# Computational Mutagenesis of a Nanobody Against Ribosome-Binding Factor A

The target was ribosome-binding factor A from *Rhodovulum*, in a sequence that may represent one domain of the protein. In both chains, residues are numbered sequentially as shown.

Target sequence: MENIAKAIEEVVRDRFADVRIVRVDVEEGQDHDGDQVFFVRVVFDSEIKDLDAAKLSGITRHLRSRLFDLGDERFPYTRFISQADFEGEAA

Starting nanobody: QVQLVESGGGLVQAGGSLRLSCAASGYTSGILSMGWFRQAPGKEREGVAAMILNLDKTLYADSVKGRFTISRDKGKNTVYLQMDSLKPEDTATYYCAAMFDVDPFSDPKHWGQGTQVTVSS

Co-folded model of the target and the binder:
């Protein structure tokens, strides 16, 4: 799990090198169909307008490719949230 | 489960317009993105337009940029696709999809029934 979480974080940080990524949280779980998956939460400290939609739309392909190289076929459901919104949810 | 209902398809002449609607119901609280895919006979299903809801971002296939506009109703899980300057090559079955992932074109598990758009020359 630690190796997988680190790999996921590396993919995210590499693709969004121009964005201040505060943290990348990875949890194992099941989706609504009962399939084993990852839940990935990316917290960023930038304005939402600074996120490139084209890079957001490609992120899952990059994550799945990296996970496949590690022998893992679990789908990485990924969510991006600003630090301000994350702190508001945690409050 | 999520239920998706498309409407607004039809037959239109080249240069015309159509507006597609998609309403999501059921388990909708976890939906992160919604979008439109299309499939023409003999071709693979392709992404057309999408909205990443919590980030208020939109994405378009190059072939439809400037002609198609995705939008949503505030406070609802309803998205629209305004299709202007339609061409015969836009003829396809259009599918609404909802994703619990930020990447709206990666691998949608929840599809509508599809609505046919036919553009005559």
């Amino acid at each position: 799990m630690e190796n997988i979480a680190k790999a996921i974080e590396e993919v995210v940080r590499d693709r969004f090198a121009d964005v201040r990524i505060v943290r990348v949280d990875v949890e194992e779980g099941q989706d609504h169909d009962g399939d084993q998956v990852f839940f990935v939460r990316v917290v960023f400290d930038s304005e939402i307008k600074d996120l490139d939609a084209a890079k957001l739309s490609g992120i899952t392909r990059h994550l799945r490719s990296r996970l496949f190289d590690l022998g893992d076929e679990r789908f990485p459901y990924t969510r991006f949230i600003s630090q301000a919104d994350f702190e508001g949810e945690a409050a | 489960q999520v239920q998706l209902v498309e409407s607004g398809g039809g037959l239109v002449q080249a240069g015309g317009s159509l507006r597609l609607s998609c309403a999501a119901s059921g388990y909708t609280s976890g939906i992160l993105s919604m979008g439109w895919f299309r499939q023409a006979p003999g071709k693979e299903r392709e992404g057309v337009a999408a909205m990443i809801l919590n980030l208020d971002k939109t994405l378009y296939a190059d072939s439809v940029k400037g002609r198609f506009t995705i939008s949503r109703d505030k406070g609802k899980n309803t998205v629209y696709l305004q299709m202007d300057s339609l061409k015969p090559e836009d003829t396809a079955t259009y599918y609404c999809a909802a994703m619990f992932d930020v990447d709206p074109f990666s691998d949608p598990k929840h599809w509508g029934q599809g609505t046919q758009v036919t553009v005559s020359s």

All structures and all binding outcomes described here were computed by a model that scores interfaces; none was measured in the laboratory.

## 1. Mutant D101R, P104M

The first mutant changed two residues of the binder's CDR3 loop in the starting nanobody. Asp101 had hydrogen-bonded to the target's Thr60 and to the backbone of its Thr78, and had also lain against Phe75 and Tyr77. Pro104 had rested on the target's Ser57. The mutations were D101R, which reversed a charge, and P104M, which replaced a compact ring with a longer, flexible side chain.

The double mutant was a poorer predicted binder than the starting design, which therefore remained the working design. The binder settled into a different pose, with Arg101 against the target's Arg79 and Met104 only grazing Thr78. Repulsion between the two arginines probably contributed, although the separate effect of P104M could not be told.

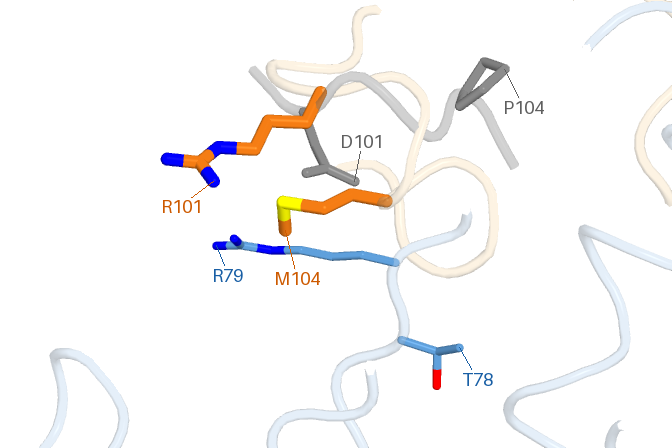
Close-up of D101R, P104M, with the old side chains in gray, the new ones in orange and the target's Thr78 and Arg79 in blue; the old binder is laid onto the new pose. Here and below, any dashes link polar atoms that lie close in one sampled model; the discussion ignores those that don't recur across predictions.

## 2. Mutant P108R

Pro108, near the end of CDR3, had made no lasting contact with the target in the starting design. The mutation P108R placed a long, positively charged side chain there.

This mutant was a better predicted binder, and P108R was carried forward into the working design. Arg108 formed salt bridges with the target's Asp31 and Asp35, hydrogen-bonded to Tyr77, and lay against Phe75 and Tyr77. Elsewhere, the binder's Lys57 gained a salt bridge with the target's Asp50, while Leu55 gave up its contacts with Ile48 and Leu51. The likeliest reason for the gain is charge: a positive side chain now met an acidic patch that proline could not engage.

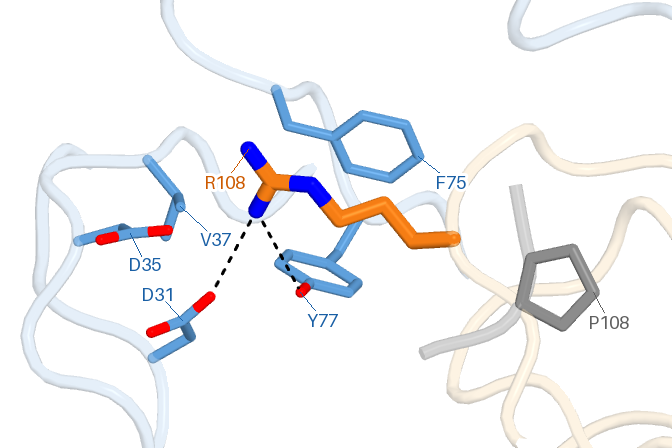
Close-up of P108R with the target's Asp31, Asp35, Val37, Phe75 and Tyr77.

## 3. Mutant L55H, L59W

Two CDR2 leucines were altered together. In the working design Leu55 touched the target's Phe44, and Leu59 sat against Ala53 and Ala54. The mutation L55H introduced a polar ring, and L59W a much larger aromatic one.

The pair was predicted to impair binding, and neither mutation was kept. His55 found contacts of its own, with the target's Ile48, Leu51 and Phe80 and a hydrogen bond to the backbone of Phe80. Trp59, however, only skimmed Ser57. Nearby, the binder's Asn54 lost its hydrogen bond to the Phe80 backbone, and Lys57 lost its salt bridge with Asp50. Tryptophan may simply have been too large for the small alanine surface, but the two mutations were not separated here.

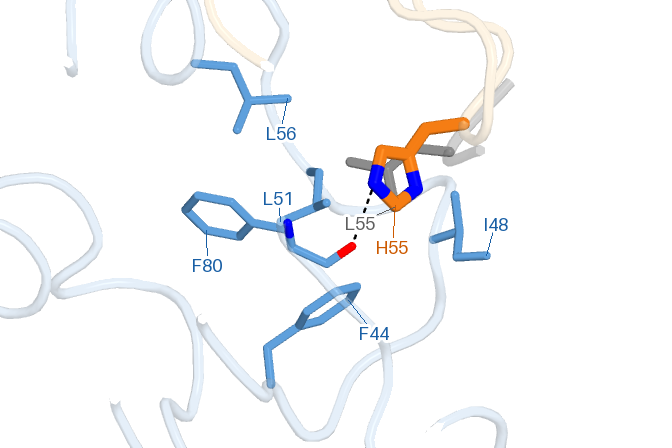
Close-up of L55H with the target's Phe44, Ile48, Leu51, Leu56 and Phe80.

## 4. Mutant L59Y

Here Leu59 was changed alone, again from its place against the target's Ala53 and Ala54. The mutation L59Y supplied a bulkier aromatic side chain carrying a polar hydroxyl group.

Binding was predicted to diminish greatly, and the working design kept its leucine. Tyr59 held no lasting contact with the target, and the neighbouring Lys57 of the binder also lost its contact with Ala53. The result suggests that this small, nonpolar patch suits a side chain of leucine's size and greasiness better than a larger, more polar one.

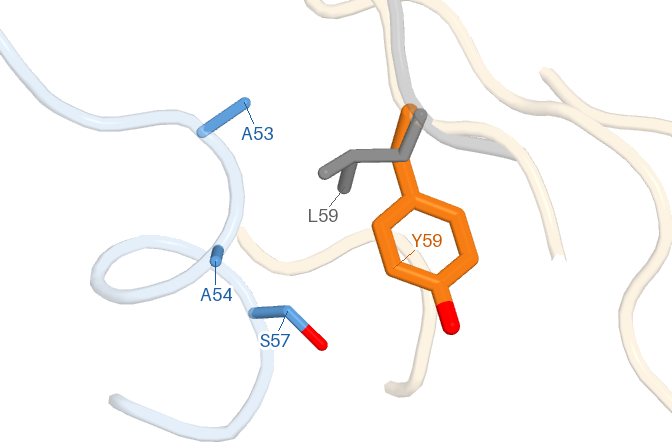
Close-up of L59Y with the target's Ala53, Ala54 and Ser57.

## 5. Mutant N54F

Asn54, in CDR2, used its side chain to hydrogen-bond to the backbone of the target's Phe80. The mutation N54F exchanged that polar group for a large hydrophobic ring.

The mutant was a poorer predicted binder, so Asn54 stayed. Phe54 did lie against the target's Leu51 and Phe80, and the binder's Ile52 gained contact with Ala53. Against this, the hydrogen bond vanished, Leu55 came away from Phe44, and Lys57 lost its contacts with Leu51. The new hydrophobic contact apparently did not repay the loss of polar bonding and the disturbance to the neighbours.

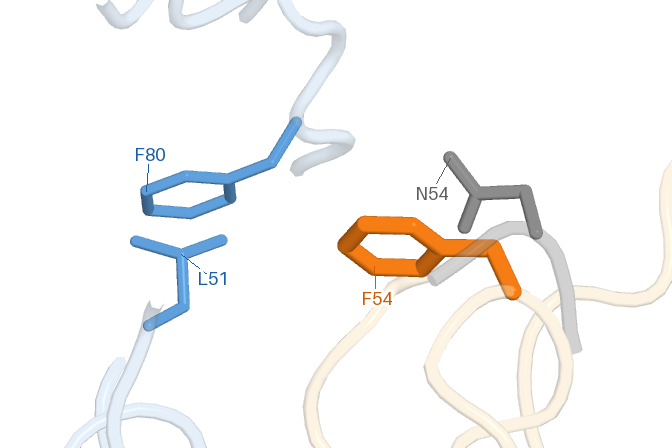
Close-up of N54F with the target's Leu51 and Phe80.

## 6. Mutant L55V

Leu55 of the binder, resting on the target's Phe44, was next shortened by the mutation L55V, which preserved its hydrophobic character.

Predicted binding was essentially unchanged, and the mutation was not adopted. Val55 touched the target's Leu51 in place of Phe44. One nonpolar contact had been traded for another, which may be why the smaller side chain was tolerated.

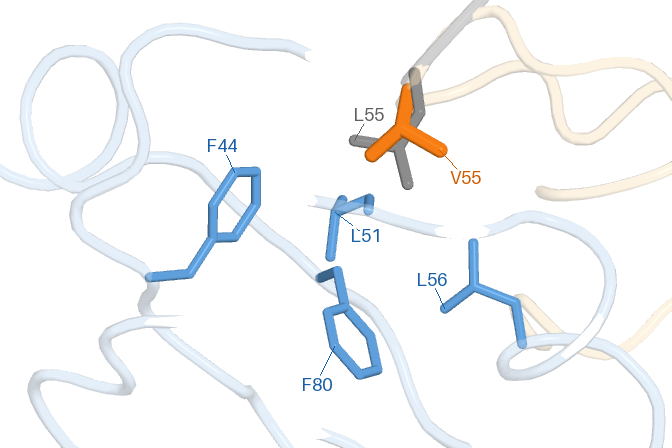
Close-up of L55V with the target's Phe44, Leu51, Leu56 and Phe80.

## 7. Mutant P104N, S106T

Both mutations fell in CDR3, where the contacts were light: Pro104 brushed the target's Ser57, and Ser106 brushed Thr60 and Phe75. P104N brought in a polar amide, while S106T added a methyl group and kept the hydroxyl.

This pair was predicted to impair binding severely, and the working design was left as it stood. The model could not place the mutant reliably on the target, so no new contacts can be described. The slight contacts made by the old residues do not account for so large a loss, nor can it be assigned to either mutation.

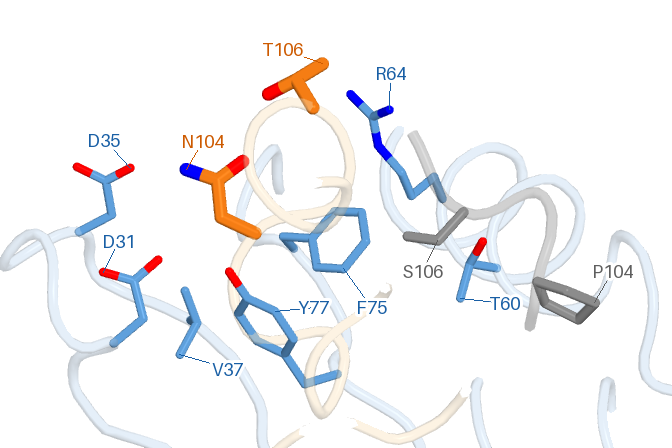
Close-up of S106T, P104N, laid onto the earlier design's pose, with the target's Asp31, Asp35, Val37, Thr60, Arg64, Phe75 and Tyr77.

## 8. Mutant S106K, D107N

Ser106 was changed again, this time together with its neighbour. In the working design Ser106 still made only light contact with the target's Thr60 and Phe75, whereas Asp107 formed a salt bridge with Arg64. S106K added a long, positive side chain, and D107N removed a negative charge.

The double mutant was a far poorer predicted binder, and both original residues were retained. Once more the model gave no trustworthy placement from which to read contacts. Neutral asparagine cannot form a salt bridge with Arg64, which may have contributed, but the effect of the new lysine remains entangled with it.

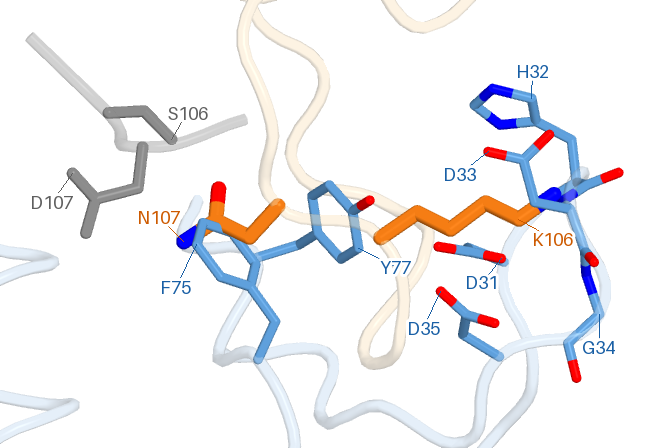
Close-up of D107N, S106K, laid onto the earlier design's pose, with the target's Asp31, His32, Asp33, Gly34, Asp35, Phe75 and Tyr77.

## 9. Mutant F105M, D107E

In CDR3, Phe105 lay against the target's Ser57, and Asp107 held its salt bridge with Arg64. F105M substituted a flexible hydrophobic chain for an aromatic ring; D107E lengthened the acidic side chain without altering its charge.

Together the mutations were predicted to improve binding, and both entered the working design. Met105 made only slight contact with the target's Ser57 and Gly58. Glu107 kept the salt bridge with Arg64 and also lay along that residue. In CDR2, the binder's Leu55 and Lys57 regained contacts with Ile48, although Lys57 lost its salt bridge with Asp50. The longer acid may have met Arg64 more fully, but the share owed to each mutation is unknown.

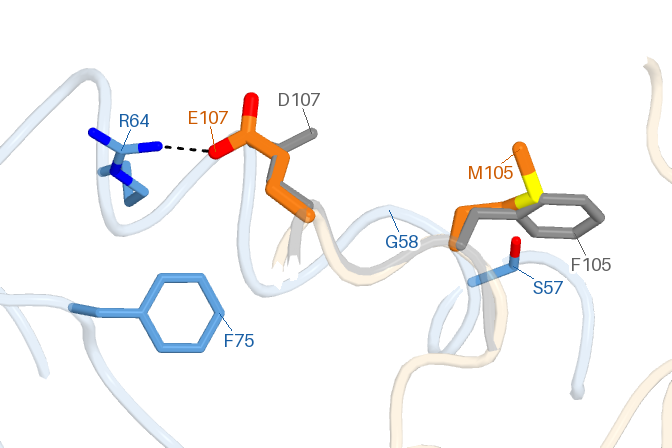
Close-up of D107E, F105M with the target's Ser57, Gly58, Arg64 and Phe75.

## 10. Mutant R108P

The mutation R108P returned position 108 to its starting residue, now in the altered CDR3. Arg108 had been bridging to the target's Asp31 and Asp35, hydrogen-bonding to Tyr77, and covering Phe75 and Tyr77.

The mutant was a far poorer predicted binder, and Arg108 was kept. Pro108 made no lasting contact with the target. Some compensation appeared: the binder's Lys109 formed a salt bridge with Asp31, and Asp101 hydrogen-bonded to Thr60. It evidently fell short, consistent with the value of a positive charge at position 108 itself.

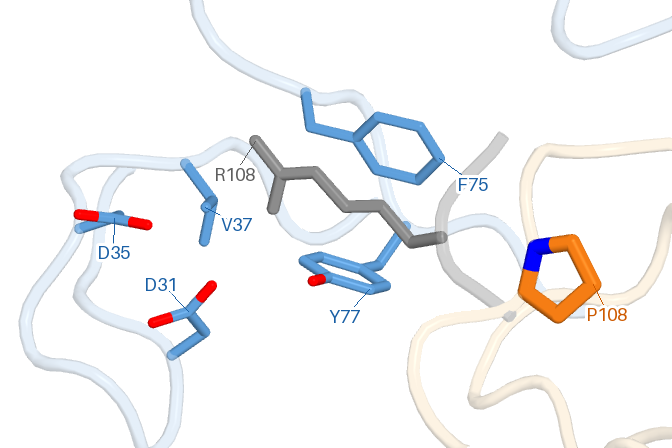
Close-up of R108P with the target's Asp31, Asp35, Val37, Phe75 and Tyr77.

## 11. Mutant L59D, P104S

One mutation lay in CDR2 and the other in CDR3. Leu59 rested on the target's Ala53, and Pro104 on its Ser57. L59D put a negative charge in place of a hydrophobic side chain, and P104S a small polar group in place of the proline ring.

Binding was predicted to be impaired severely, and the working design did not change. No reliable arrangement of the mutant on the target emerged. A charged side chain is a poor match for nonpolar Ala53, which may explain part of the loss; the part played by P104S could not be judged from this pair.

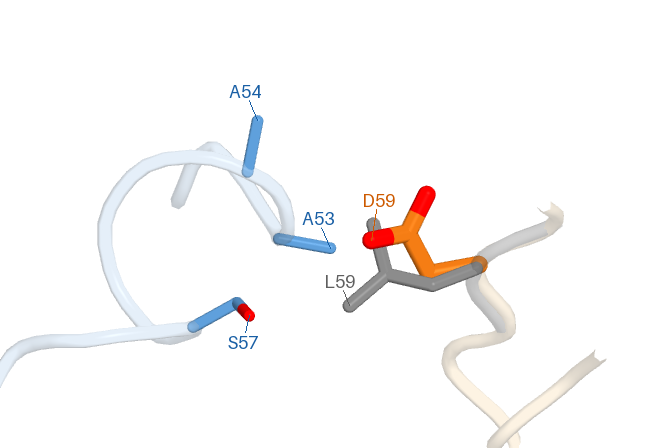
Close-up of L59D, laid onto the earlier design's pose, with the target's Ala53, Ala54 and Ser57.

## 12. Mutant K57L, E107P

Lys57, in CDR2, hydrogen-bonded to the backbones of the target's Ile48 and Leu51 and lay against Ile48, Leu51 and Ala53. Glu107, in CDR3, formed the salt bridge with Arg64. K57L and E107P removed both charges.

The double mutant was predicted to bind about as well as the working design, and neither mutation was carried forward. Leu57 kept only its contact with Ile48, while Pro107 moved onto the target's Thr60 and Phe75. The binder's Asp101 gained a hydrogen bond to Thr60 but left Tyr77 and Thr78. The contacts alone do not show why so many losses cost so little; opposing effects of the two mutations may have cancelled.

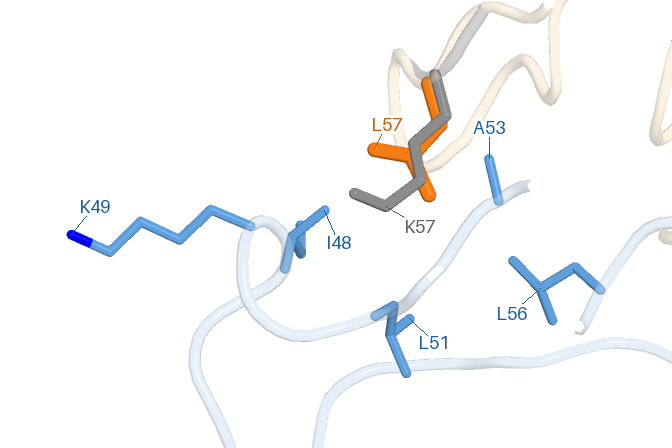
Close-up of K57L with the target's Ile48, Lys49, Leu51, Ala53 and Leu56.

## 13. Mutant F100S

Phe100 of CDR3 set its aromatic ring against the target's Tyr77. The mutation F100S cut this side chain down to a small, polar one.

The mutant was a poorer predicted binder, and Phe100 remained. Ser100 still reached the target's Tyr77, but the adjacent Asp101 of the binder lost its contact with Thr78. Serine offers much less hydrophobic surface than phenylalanine, a probable reason for the decline.

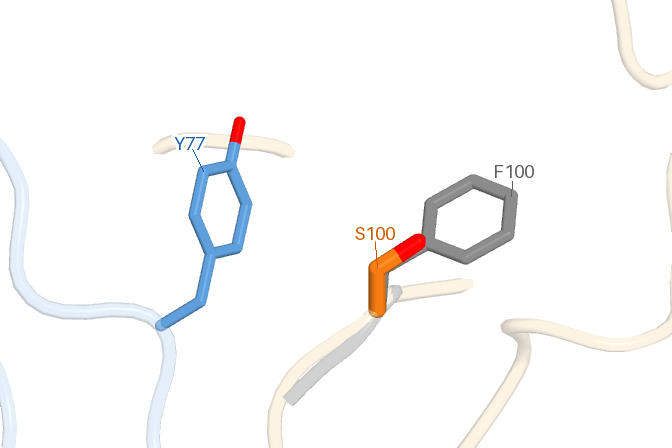
Close-up of F100S with the target's Tyr77.

## 14. Mutant S106A, R108Y

Ser106 still touched the target's Thr60 and Phe75 only lightly, while Arg108 held its salt bridges with Asp31 and Asp35 and its contacts with Phe75 and Tyr77. S106A removed a hydroxyl group, and R108Y replaced the positive charge with a neutral aromatic ring.

The pair was predicted to diminish binding greatly, and both residues were restored. The mutant could not be placed with confidence, so its contacts are unknown. Tyrosine cannot form salt bridges with the two aspartates, a likely contribution to the loss, though S106A was changed at the same time.

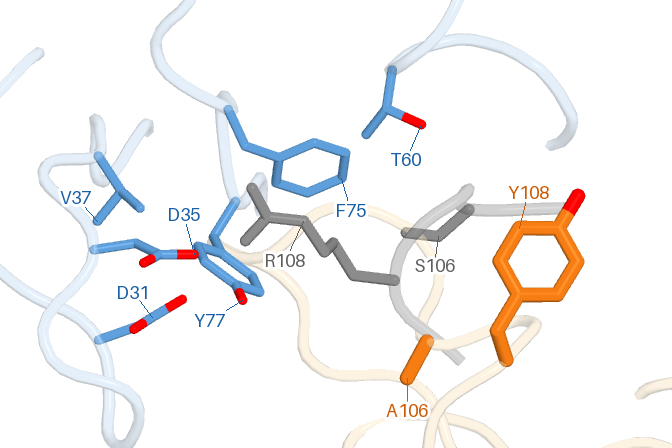
Close-up of R108Y, S106A, laid onto the earlier design's pose, with the target's Asp31, Asp35, Val37, Thr60, Phe75 and Tyr77.

## 15. Mutant P104S

This mutant tested P104S by itself. Pro104 lay against the target's Ser57, and the mutation offered a smaller, polar side chain at the same point in CDR3.

It proved a far poorer predicted binder, and the working design kept its proline. Again the model found no dependable placement. The single mutation was thus enough to produce a large predicted loss, yet one modest contact with Ser57 does not explain its size.

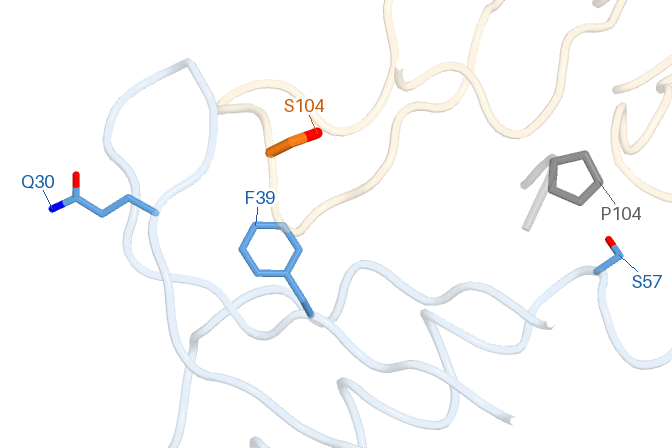
Close-up of P104S, laid onto the earlier design's pose, with the target's Gln30, Phe39 and Ser57.

## 16. Mutant F100Y

Phe100, against the target's Tyr77, was now replaced by the closely related tyrosine. F100Y kept the aromatic ring and added a hydroxyl group.

Predicted binding held level, and the mutation was not taken up. Tyr100 maintained the contact with the target's Tyr77. In CDR2, the binder's Lys57 exchanged its contacts with Ile48 for a salt bridge with Asp50, and Leu55 moved from Ile48 to Phe80. Retention of the aromatic ring plausibly accounts for the tolerance.

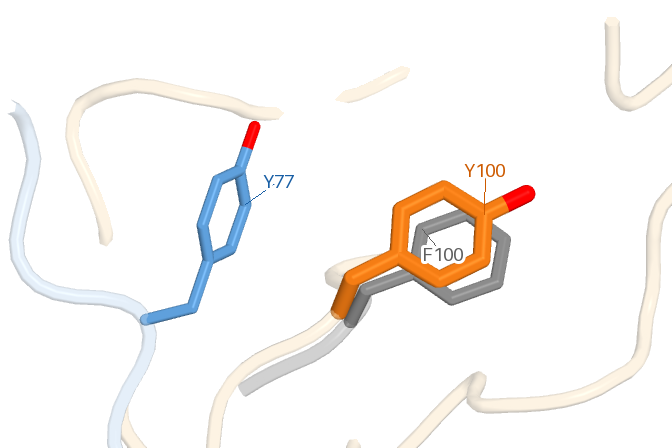
Close-up of F100Y with the target's Tyr77.

## 17. Mutant D101N

In the working design, Asp101 of CDR3 lay against the target's Tyr77 and Thr78. The mutation D101N kept nearly the same size but exchanged the negative charge for a neutral amide.

The mutant was a better predicted binder, and D101N joined the working design. The side chain of Asn101 hydrogen-bonded to the target's Thr60 and to the backbone of Thr78. Alongside it, the binder's Ser106 came to rest on Thr60, and Glu107 on Phe75. A compact, neutral, polar side chain appears well suited to this spot, where hydrogen-bonding partners were close by.

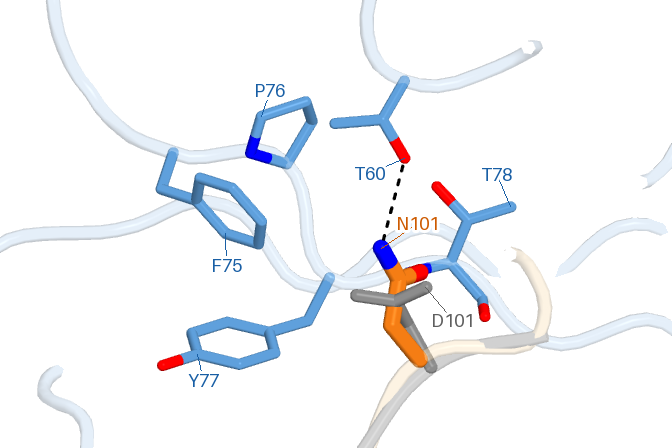
Close-up of D101N with the target's Thr60, Phe75, Pro76, Tyr77 and Thr78.

## 18. Mutant L32M, N101Y

Leu32, in CDR1, lay against the target's Arg79, and Asn101 made its hydrogen bonds to Thr60 and the Thr78 backbone. L32M exchanged one hydrophobic side chain for another, whereas N101Y introduced a large aromatic ring.

This double mutant was a far poorer predicted binder, and the working design stood. Met32 preserved the contact with the target's Arg79. Tyr101 lay against Phe75, Tyr77 and Thr78 but made neither of asparagine's hydrogen bonds, and the binder's Val102 lost its contact with Thr78. The bulk of tyrosine may have disturbed this part of the loop, although L32M cannot be excluded as a contributor.

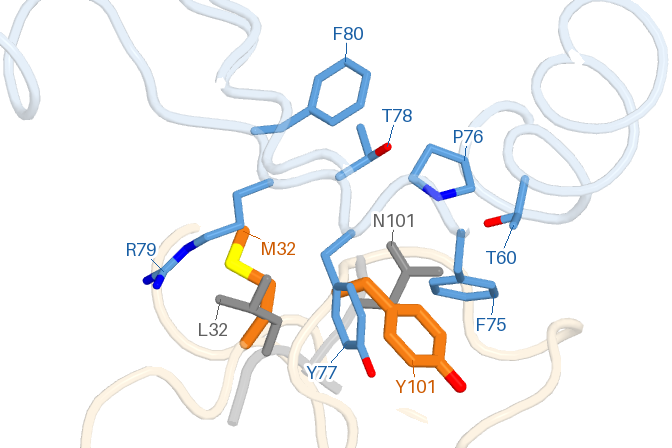
Close-up of N101Y, L32M with the target's Thr60, Phe75, Pro76, Tyr77, Thr78, Arg79 and Phe80.

## The final design

The best design overall was the one reached with D101N. It carried four mutations relative to the starting nanobody, D101N, F105M, D107E and P108R, and was a far better predicted binder than that starting point.

Final nanobody: QVQLVESGGGLVQAGGSLRLSCAASGYTSGILSMGWFRQAPGKEREGVAAMILNLDKTLYADSVKGRFTISRDKGKNTVYLQMDSLKPEDTATYYCAAMFNVDPMSERKHWGQGTQVTVSS

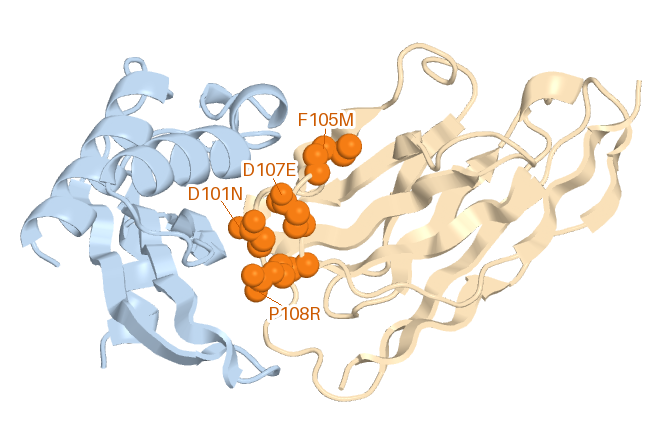
The whole final complex, with the target in pale blue, the binder in pale orange and the side chains that differ from the start as orange spheres.

## What this target wants from a binder

The predictions favored a CDR3 that meets the target's charged and polar groups with matching partners. Position 108 gave the clearest lesson: arginine, facing the target's Asp31 and Asp35, improved predicted binding when introduced, and its reversion to proline was costly. Tyrosine also fared badly there, though only alongside S106A. At position 101 a small, neutral, polar side chain was favored. Asparagine surpassed aspartate, while arginine and tyrosine appeared only in poorer double mutants.

Position 100 called for an aromatic side chain against the target's Tyr77, with phenylalanine and tyrosine equivalent and serine worse. Proline was favored at position 104, since serine alone caused a large predicted loss, for reasons the contacts left unclear. Every change at Ser106 accompanied a large loss, but always with a second mutation, so its own importance is unsettled.

At position 107 an acid opposite the target's Arg64 was a reasonable choice, but not a proven necessity: E107P with K57L left the prediction unchanged. That pair also leaves the need for Lys57 open. The benefit of Met105 was never separated from that of Glu107.

In CDR2, the predictions favored leucine at position 59, against the target's small alanines; tyrosine was clearly unfavorable, and tryptophan and aspartate did poorly in combination. Asparagine was preferred to phenylalanine at position 54, where it bonds to the backbone of the target's Phe80. Position 55 accepted leucine or valine, while histidine was tried only in a poorer pair.

The predictions therefore advise against giving up the positive charge opposite the acidic patch, placing bulk or charge against the alanines, and replacing Pro104. They also caution that added hydrophobic contact, as with N54F, need not compensate for a lost hydrogen bond.